A tryptophan on one of the target's helices was the landmark of this site, its broad indole ring flanked by a strand and a short acidic loop. The target was a polymerase nucleotidyl transferase domain-containing protein from an unclassified Acidobacteriota bacterium, possibly just one domain of it, and the binder was a 124-residue nanobody. All structures here were modeled, and every effect on binding is a prediction, with nothing measured.

Target sequence: MGRSPAAVRLPVVVQTTLDAFVAGVRERFGPRVAEIRLFGSYARAEATEDSDVDCLVLLDRVDQDDDRAVTNLAADLTWQIAGVVVSPMTMSVAEFEAWKALERRTPLEIEREGIPL

Starting nanobody: QVQLVESVGGLVQPGDSLRLSCAASGPPLKIKASAWFRQVPGKEREFVSHILHSGRTNYADSVEGRFTISRDSAKRTVYLQMNTLAPEDTAAYYCAAKVLVPNDDGGFKLEQSWGQGTLVTVSS

Folding the sequences together gives this model.
Amino acid sequence: MGRSPAAVRLPVVVQTTLDAFVAGVRERFGPRVAEIRLFGSYARAEATEDSDVDCLVLLDRVDQDDDRAVTNLAADLTWQIAGVVVSPMTMSVAEFEAWKALERRTPLEIEREGIPL
Amino acid sequence: QVQLVESVGGLVQPGDSLRLSCAASGPPLKIKASAWFRQVPGKEREFVSHILHSGRTNYADSVEGRFTISRDSAKRTVYLQMNTLAPEDTAAYYCAAKVLVPNDDGGFKLEQSWGQGTLVTVSS
């Protein structure tokens, strides 16, 4: 279970960028979207001006075209909006669950600290 | 402050290769990301490729597999290797960078700089 969205304040430019990213992902994938989650330093309220905006996108399945669509959206937003670098990670739900089962640091941090979008 | 200067483009034949470079001059500020864009007259500027400080790269679908972005951090220069050029690749090519710039109060902000552009023409 992630952190409550109300627990983290984001700079306006970051929130605007996240809103556009979420909207773009949901428009492209529709019901295939299982979850979109903010993680990393912004989710921990530890972000600096050097921080990327780290986003997890969970889909029902992920092929190379799906991953490219997400990274292209993130790249478009990164270069449209000064002051932001968007860094997406796209996985299927099954891949993410398998990753968590290996007890690696990153997926456990995402589960513990990530903020649903 | 940081200025970006693209190499001279050129006129090439279909199937040729061309390498563009983009050098950063001015204060030695940290570059968080570098990119190439292109623009055909009358159309909107189009993303081609970027490379993040981490080394992660991304490419537009139309150039994937043919173009390669790379970086020489010591020279503060980013490159675009363009292989298998086609008439559809004809455009003005622009480099861009996200630069970490100091504030008056001792903090930093992320700014975006653009080059002046260079013309690449692939004969039809």
């Amino acid at each position: 279970m992630g952190r409550s969205p109300a627990a983290v304040r984001l700079p306006v430019v970051v929130q605007t960028t996240l809103d556009a990213f979420v909207a773009g992902v949901r428009e492209r994938f529709g019901p295939r979207v299982a979850e979109i989650r903010l993680f990393g330093s912004y989710a921990r309220a530890e972000a600096t001006e050097d921080s990327d905006v780290d986003c997890l996108v969970l889909l029902d399945r992920v092929d190379q075209d799906d991953d490219r669509a997400v990274t292209n959206l993130a790249a478009d937003l990164t270069w449209q909006i000064a002051g932001v670098v968007v860094s997406p990670m796209t996985m299927s739900v099954a891949e993410f669950e398998a990753w968590k089962a290996l007890e690696r640091r990153t997926p456990l941090e995402i589960e513990r600290e990530g903020i649903p979008l | 402050q940081v200025q970006l200067v693209e190499s001279v483009g050129g006129l090439v034949q279909p199937g040729d290769s061309l390498r563009l470079s983009c050098a950063a001059s001015g204060p030695p500020l940290k570059i968080k990301a570098s990119a190439w864009f292109r623009q055909v007259p009358g159309k909107e500027r189009e993303f081609v490729s970027h490379i993040l400080h981490s080394g992660r790269t991304n490419y537009a679908d139309s150039v994937e597999g043919r173009f390669t972005i790379s970086r020489d951090s010591a020279k503060r220069t980013v490159y675009l290797q363009m292989n298998t050029l086609a008439p559809e690749d004809t455009a003005a090519y622009y480099c861009a960078a996200k630069v970490l710039v100091p504030n008056d109060d001792g903090g930093f902000k992320l700014e975006q700089s653009w080059g002046q552009g260079t013309l690449v023409t692939v004969s039809s």

Residues are numbered sequentially along each chain, without an antibody numbering scheme. The tryptophan was target Trp79, and the nanobody surrounded it with Ala33 and Ala35 from CDR1, Phe37 and Phe47 from the framework, His50 from CDR2, and Ala96, Lys98 and Gln112 from CDR3. In each round, a script made substitutions in the parent sequence, meaning the best design up to that point.

The first round tried K30I in CDR1, which per the model probably left recognition of the target intact. Binder Lys30 had formed a salt bridge with target Asp50 in the acidic loop, whereas isoleucine made no lasting contact. An exposed salt bridge competes with water, which may be why this one seemed dispensable. The parent sequence stayed as it was.

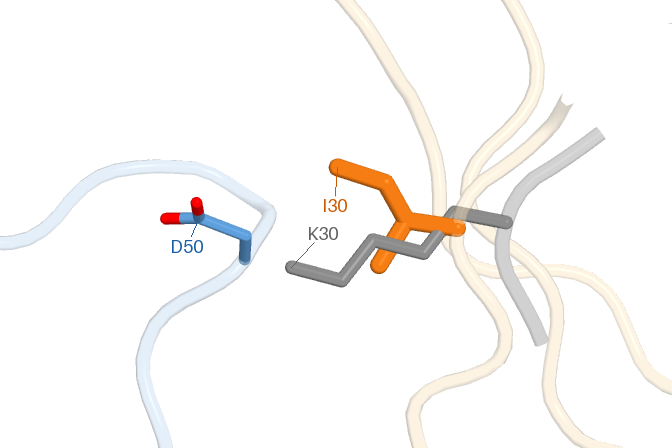
K30I beside target Asp50, with the old side chain in gray, the new one in orange and target residues in blue. Only one of the repeated predictions is pictured each time, with dashes for its possible hydrogen bonds; the description keeps to bonds found in a majority of the models.

S34M in CDR1 and N58A in CDR2 came next, and together they were predicted to improve binding by a wide margin. Position 34 only grazed target Trp79 as either residue. Binder Asn58 had hydrogen-bonded to Thr71 and Asn72 on the target helix, while alanine merely brushed them, and the backbone of neighboring binder Tyr59 now bonded to Asn72. A smaller side chain may have let CDR2 settle against the helix, though neither substitution was tested alone. Both entered the parent sequence.

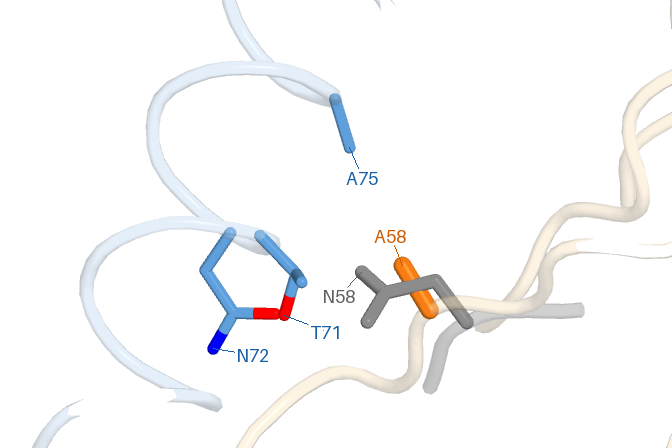
N58A near target Thr71, Asn72 and Ala75.

With K32P in CDR1 and A58G in CDR2, the predicted hold on the target loosened sharply. Binder Lys32 had made salt bridges with target Asp50 and Asp52, bonded to the Asp50 backbone and rested against Val85. Proline, short and uncharged, kept only a glancing contact with Asp50. Glycine at 58 hardly reached Thr71, and the binder's Tyr59 backbone bond disappeared. Either loss could have mattered, and the pair was dropped.

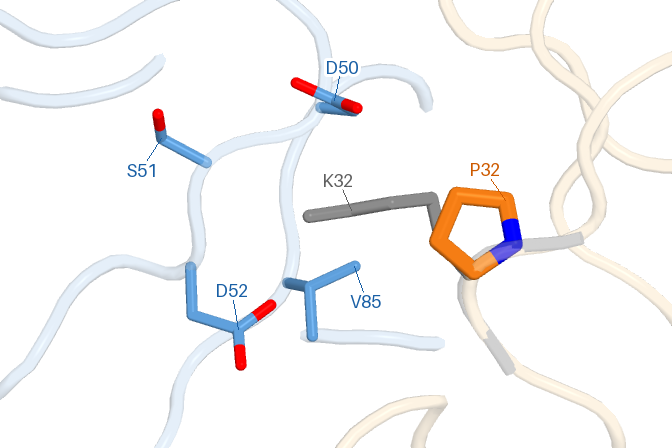
K32P with target Asp50, Ser51, Asp52 and Val85.

The call for A35V in CDR1 with Y59S in CDR2 was that predicted binding went down. Valine still lay against target Trp79, but binder Ala96 lost its contact with the ring, suggesting that the branched side chain crowded the pocket. Serine preserved the bond from position 59 to target Asn72, as a backbone interaction allows. Neither was kept.

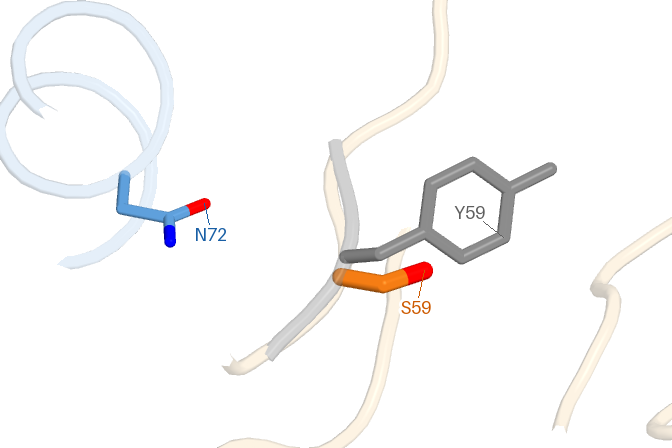
Y59S next to target Asn72.

Per the model, pairing A35V with A33G, both in CDR1, probably impaired recognition. Valine again touched target Trp79, while glycine gave up the methyl group that Ala33 had pressed against it. Taking bulk from one part of the pocket evidently did not offset adding it to another, and both alanines stayed.

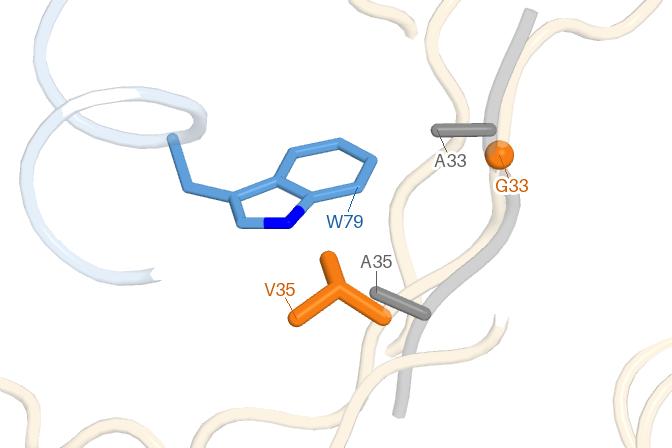
A35V and A33G around target Trp79.

Q112M in CDR3 made no real difference to predicted binding. Methionine lay against target Trp79 and Ala82 just as glutamine had. The two side chains are similar in length, so reach may have mattered more here than polarity. The parent sequence retained Gln112.

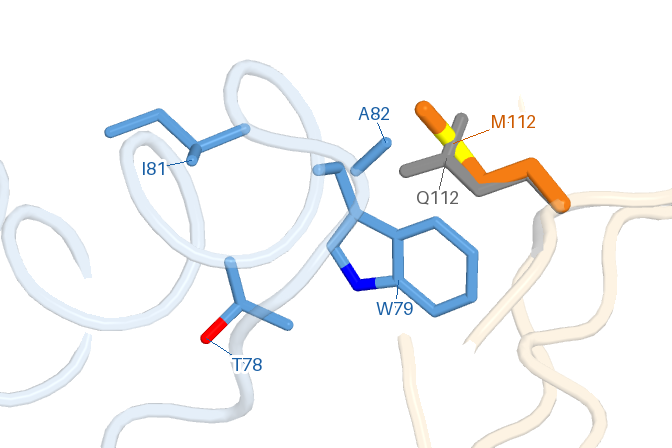
Q112M among target Thr78, Trp79, Ile81 and Ala82.

With L100F in CDR3, the binder's modeled grip weakened. Leucine and phenylalanine both leaned on target Glu49 and Asp50, so the contacts did not explain the decline. A rigid ring may simply have suited the acidic loop less well, and leucine was kept.

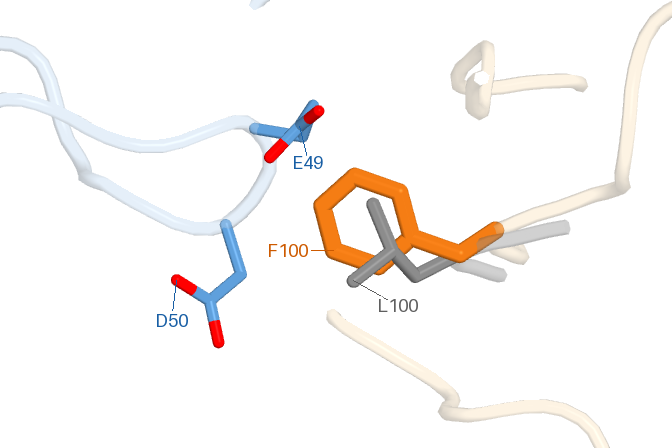
L100F against target Glu49 and Asp50.

For K32G in CDR1 with R56Y in CDR2, the prediction was weaker binding. Glycine lost all of the lysine's contacts with target Asp50, Asp52 and Val85. Tyrosine traded the arginine's bond to the target Pro88 backbone for packing on that proline and a hydrogen bond to Thr71, while binder Tyr59 let go of Asn72. The pair was discarded. As with K32P, removing the lysine coincided with a setback, though again it was not the only change.

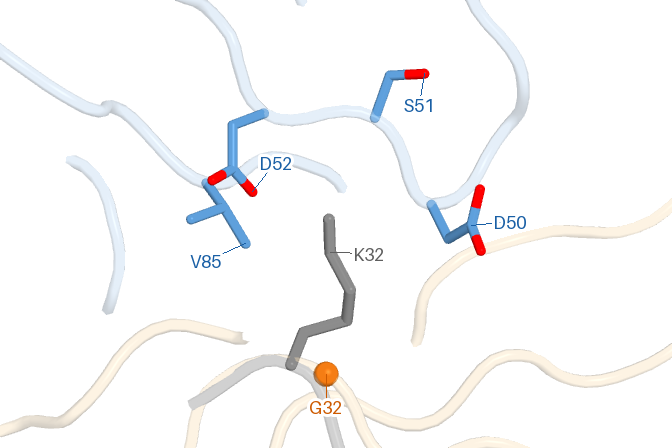
K32G facing target Asp50, Ser51, Asp52 and Val85.

According to the model, K98R in CDR3 probably impaired recognition severely. Binder Lys98 had lain along target Thr78 and Trp79 and hydrogen-bonded to the backbones of Thr78, Ile81 and Ala82, where the helix gives way to a loop. Arginine kept only the Thr78 bond and shifted its packing to Trp79 and Ala82. Backbone carbonyls at a helix end welcome a positive charge, but this cluster apparently fitted a compact ammonium group better than a broad, flat guanidinium. Lysine stayed.

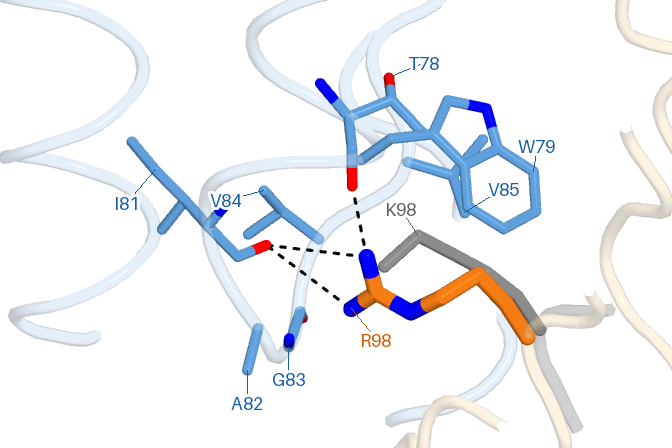
K98R with target Thr78, Trp79 and Ile81 through Val85.

L52I and Y59P, both in CDR2, were expected to impair binding greatly. Isoleucine kept the leucine's contact with Val85 on the target strand and added Ser87. Proline has no backbone NH and restricts the chain's shape, and the bond from position 59 to target Asn72 vanished. Binder Lys98 also lost its bond to target Ile81. Proline was a plausible culprit, but its effect was not isolated, and neither substitution went forward.

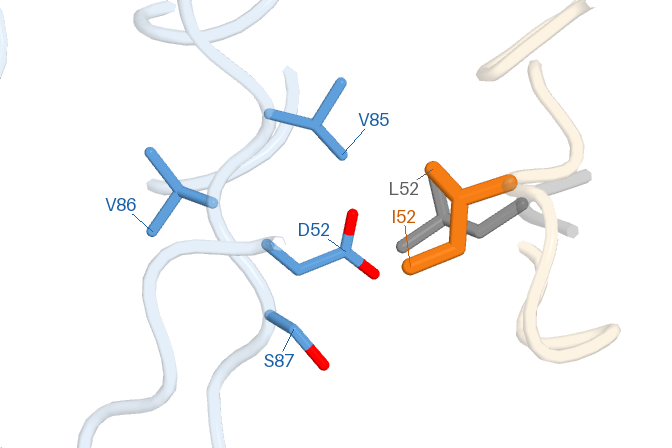
L52I beside target Asp52, Val85, Val86 and Ser87.

With H50W in CDR2 and A96E in CDR3, the predicted hold became far looser. Binder His50 had touched target Ala75 and Trp79 and hydrogen-bonded to the latter, with Ala96 lining the same pocket. The variant could not be placed reliably on the target, so its contacts were unknown. A larger ring and a buried negative charge would both be awkward around an indole. The parent sequence stood.

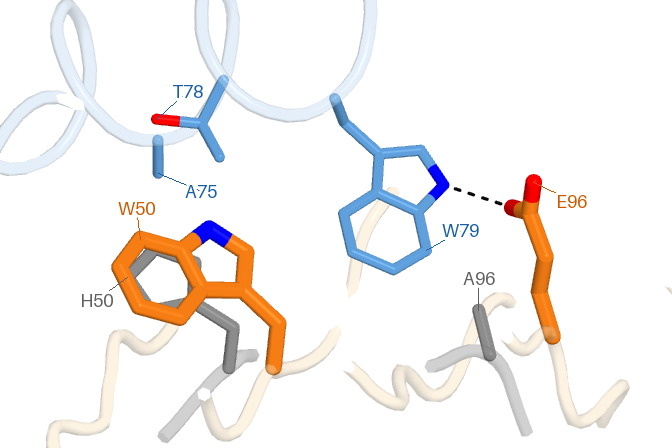
H50W and A96E near target Ala75, Thr78 and Trp79.

The call for K98R with L100I, both in CDR3, was that computed binding fell steeply. Isoleucine touched target Asp50 but no longer Glu49. Arginine this time bonded to the backbones of target Thr78, Ile81 and Val84, yet again lacked the lysine's packing on Thr78. Hydrogen bonds alone therefore seemed insufficient at position 98, where overall fit probably counted too. The pair was set aside.

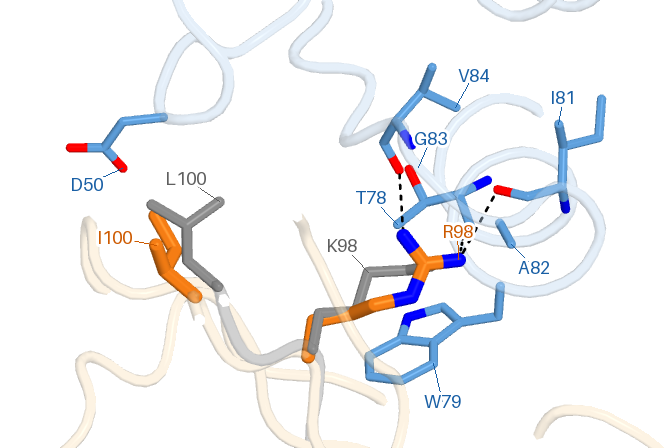
K98R and L100I with target Asp50, Thr78, Trp79 and Ile81 through Val84.

Per the model, A35F in CDR1 with L100Y in CDR3 probably did serious harm to recognition. No dependable bound arrangement emerged, and neither was kept. Phenylalanine may have taken space that binder Ala35 had left for target Trp79, while tyrosine put a ring where Leu100 had met the acidic loop, as the unfavorable L100F had done.

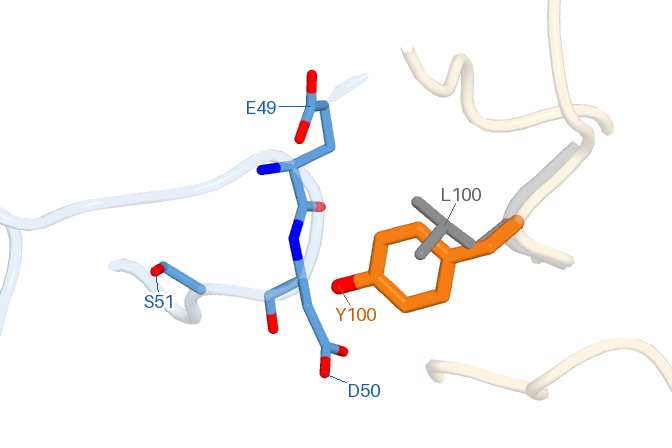
L100Y, laid onto the earlier design's pose, beside target Glu49, Asp50 and Ser51.

A35L and L100P, at the same two positions, were predicted to weaken binding drastically. Again the modeling found no convincing way to seat the binder. Leucine could have overfilled the pocket for target Trp79, and proline could have bent CDR3 away from Glu49 and Asp50. Both were dropped. Every enlargement of Ala35 had now fared poorly, although always alongside another substitution.

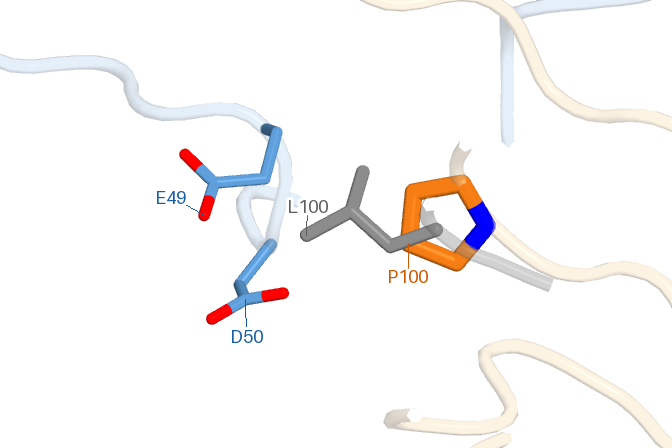
L100P near target Glu49 and Asp50.

With R56Q in CDR2, the predicted hold on the target tightened. Glutamine made the same hydrogen bond to the target Pro88 backbone as arginine had. Elsewhere, binder Ala58 settled onto target Thr71, and Lys98 gained a bond to the Val84 backbone. A shorter, neutral donor may have served this spot without the cost of accommodating a long, charged side chain. R56Q joined the parent sequence.

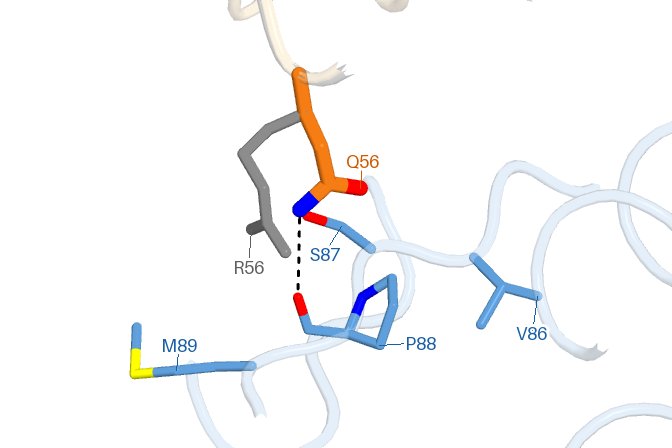
R56Q alongside target Val86, Ser87, Pro88 and Met89.

For P102R with F108V, both in CDR3, the prediction was that binding went up. Position 102 had no persistent target contact before or after, and valine only skimmed target Glu49, where phenylalanine had rested. Binder Lys98 gained contact with target Val85. These small shifts did not account for the gain, which might have come from a reshaped CDR3 or added positive charge near the acidic loop. Both were carried forward.

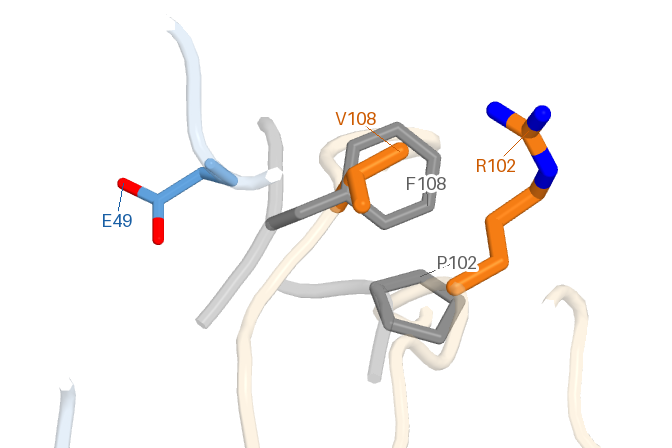
F108V and P102R shown with target Glu49.

Per the model, L110G in CDR3 probably impaired recognition. Binder Leu110 had covered target Gly83 and Val84, whereas glycine left them and just brushed Glu49. The effect spread to binder Lys32, which lost its salt bridges to target Asp50 and Asp52 and moved its backbone bond from Asp50 to Glu49. The leucine, which was retained, seemed to help keep the lysine and the acidic loop aligned.

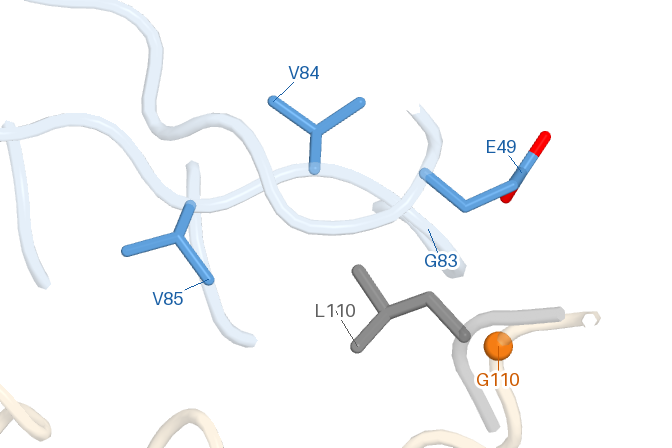
L110G with target Glu49, Gly83, Val84 and Val85.

K30L in CDR1 with L110S in CDR3 was predicted to reduce binding a great deal. Leucine at 30 touched target Asp50 but could not form a salt bridge. Serine abandoned target Gly83 and Val84 for a hydrogen bond to Glu49, and binder Lys32 was disrupted just as with L110G. Since K30I had been tolerated in the starting design, position 110 was the likelier cause, though losing both lysines' salt bridges may have compounded the damage. Neither was adopted.

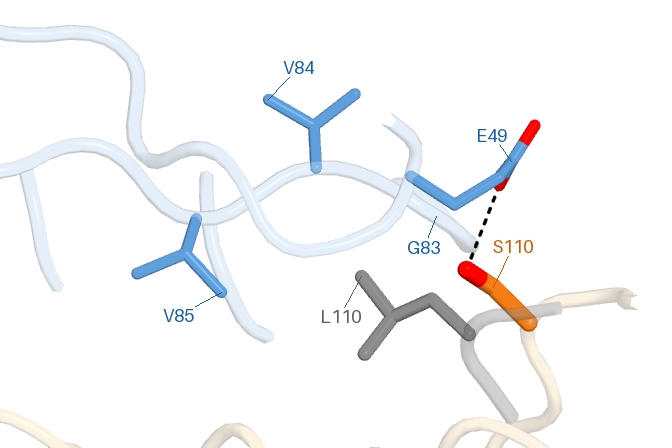
L110S with target Glu49, Gly83, Val84 and Val85.

The best design overall carried S34M, R56Q, N58A, P102R and F108V. It was predicted to bind far better than the starting nanobody, with a confidently modeled interface.

Final nanobody: QVQLVESVGGLVQPGDSLRLSCAASGPPLKIKAMAWFRQVPGKEREFVSHILHSGQTAYADSVEGRFTISRDSAKRTVYLQMNTLAPEDTAAYYCAAKVLVRNDDGGVKLEQSWGQGTLVTVSS

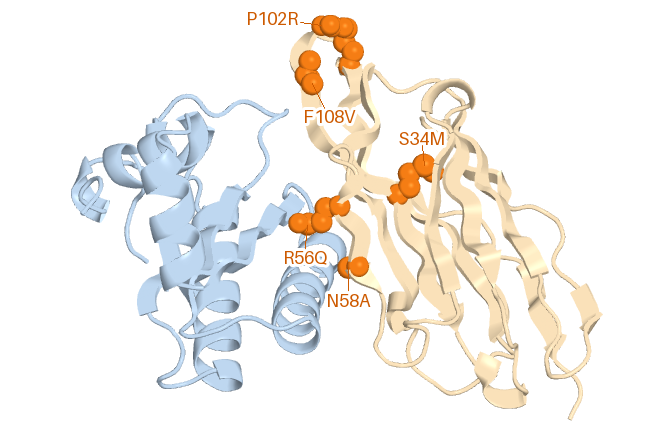
The whole final complex, with the target in pale blue, the binder in pale orange and the side chains that differ from the start as orange spheres.

For this target, the predictions favored a snug pocket for Trp79, with alanines at binder positions 33, 35 and 96, aromatic walls from Phe37 and Phe47, and a hydrogen bond from His50. Lysine at 98 suited the backbone carbonyls at the end of the target helix. The acidic loop was best served by binder Lys32 reaching target Asp50 and Asp52, with leucine at 100 beside it and leucine at 110 covering target Gly83 and Val84. In CDR2, the preferred arrangement was a neutral glutamine at 56, a small alanine at 58 and a backbone at 59 able to bond to target Asn72. Positions 30 and 112 each tolerated a hydrophobic replacement.

The clearest things to avoid, according to the predictions, were arginine at 98, an aromatic ring at 100 and a tiny side chain at 110. Paired substitutions also argued against bulk or charge in the tryptophan pocket, removal of Lys32, and proline at interface positions.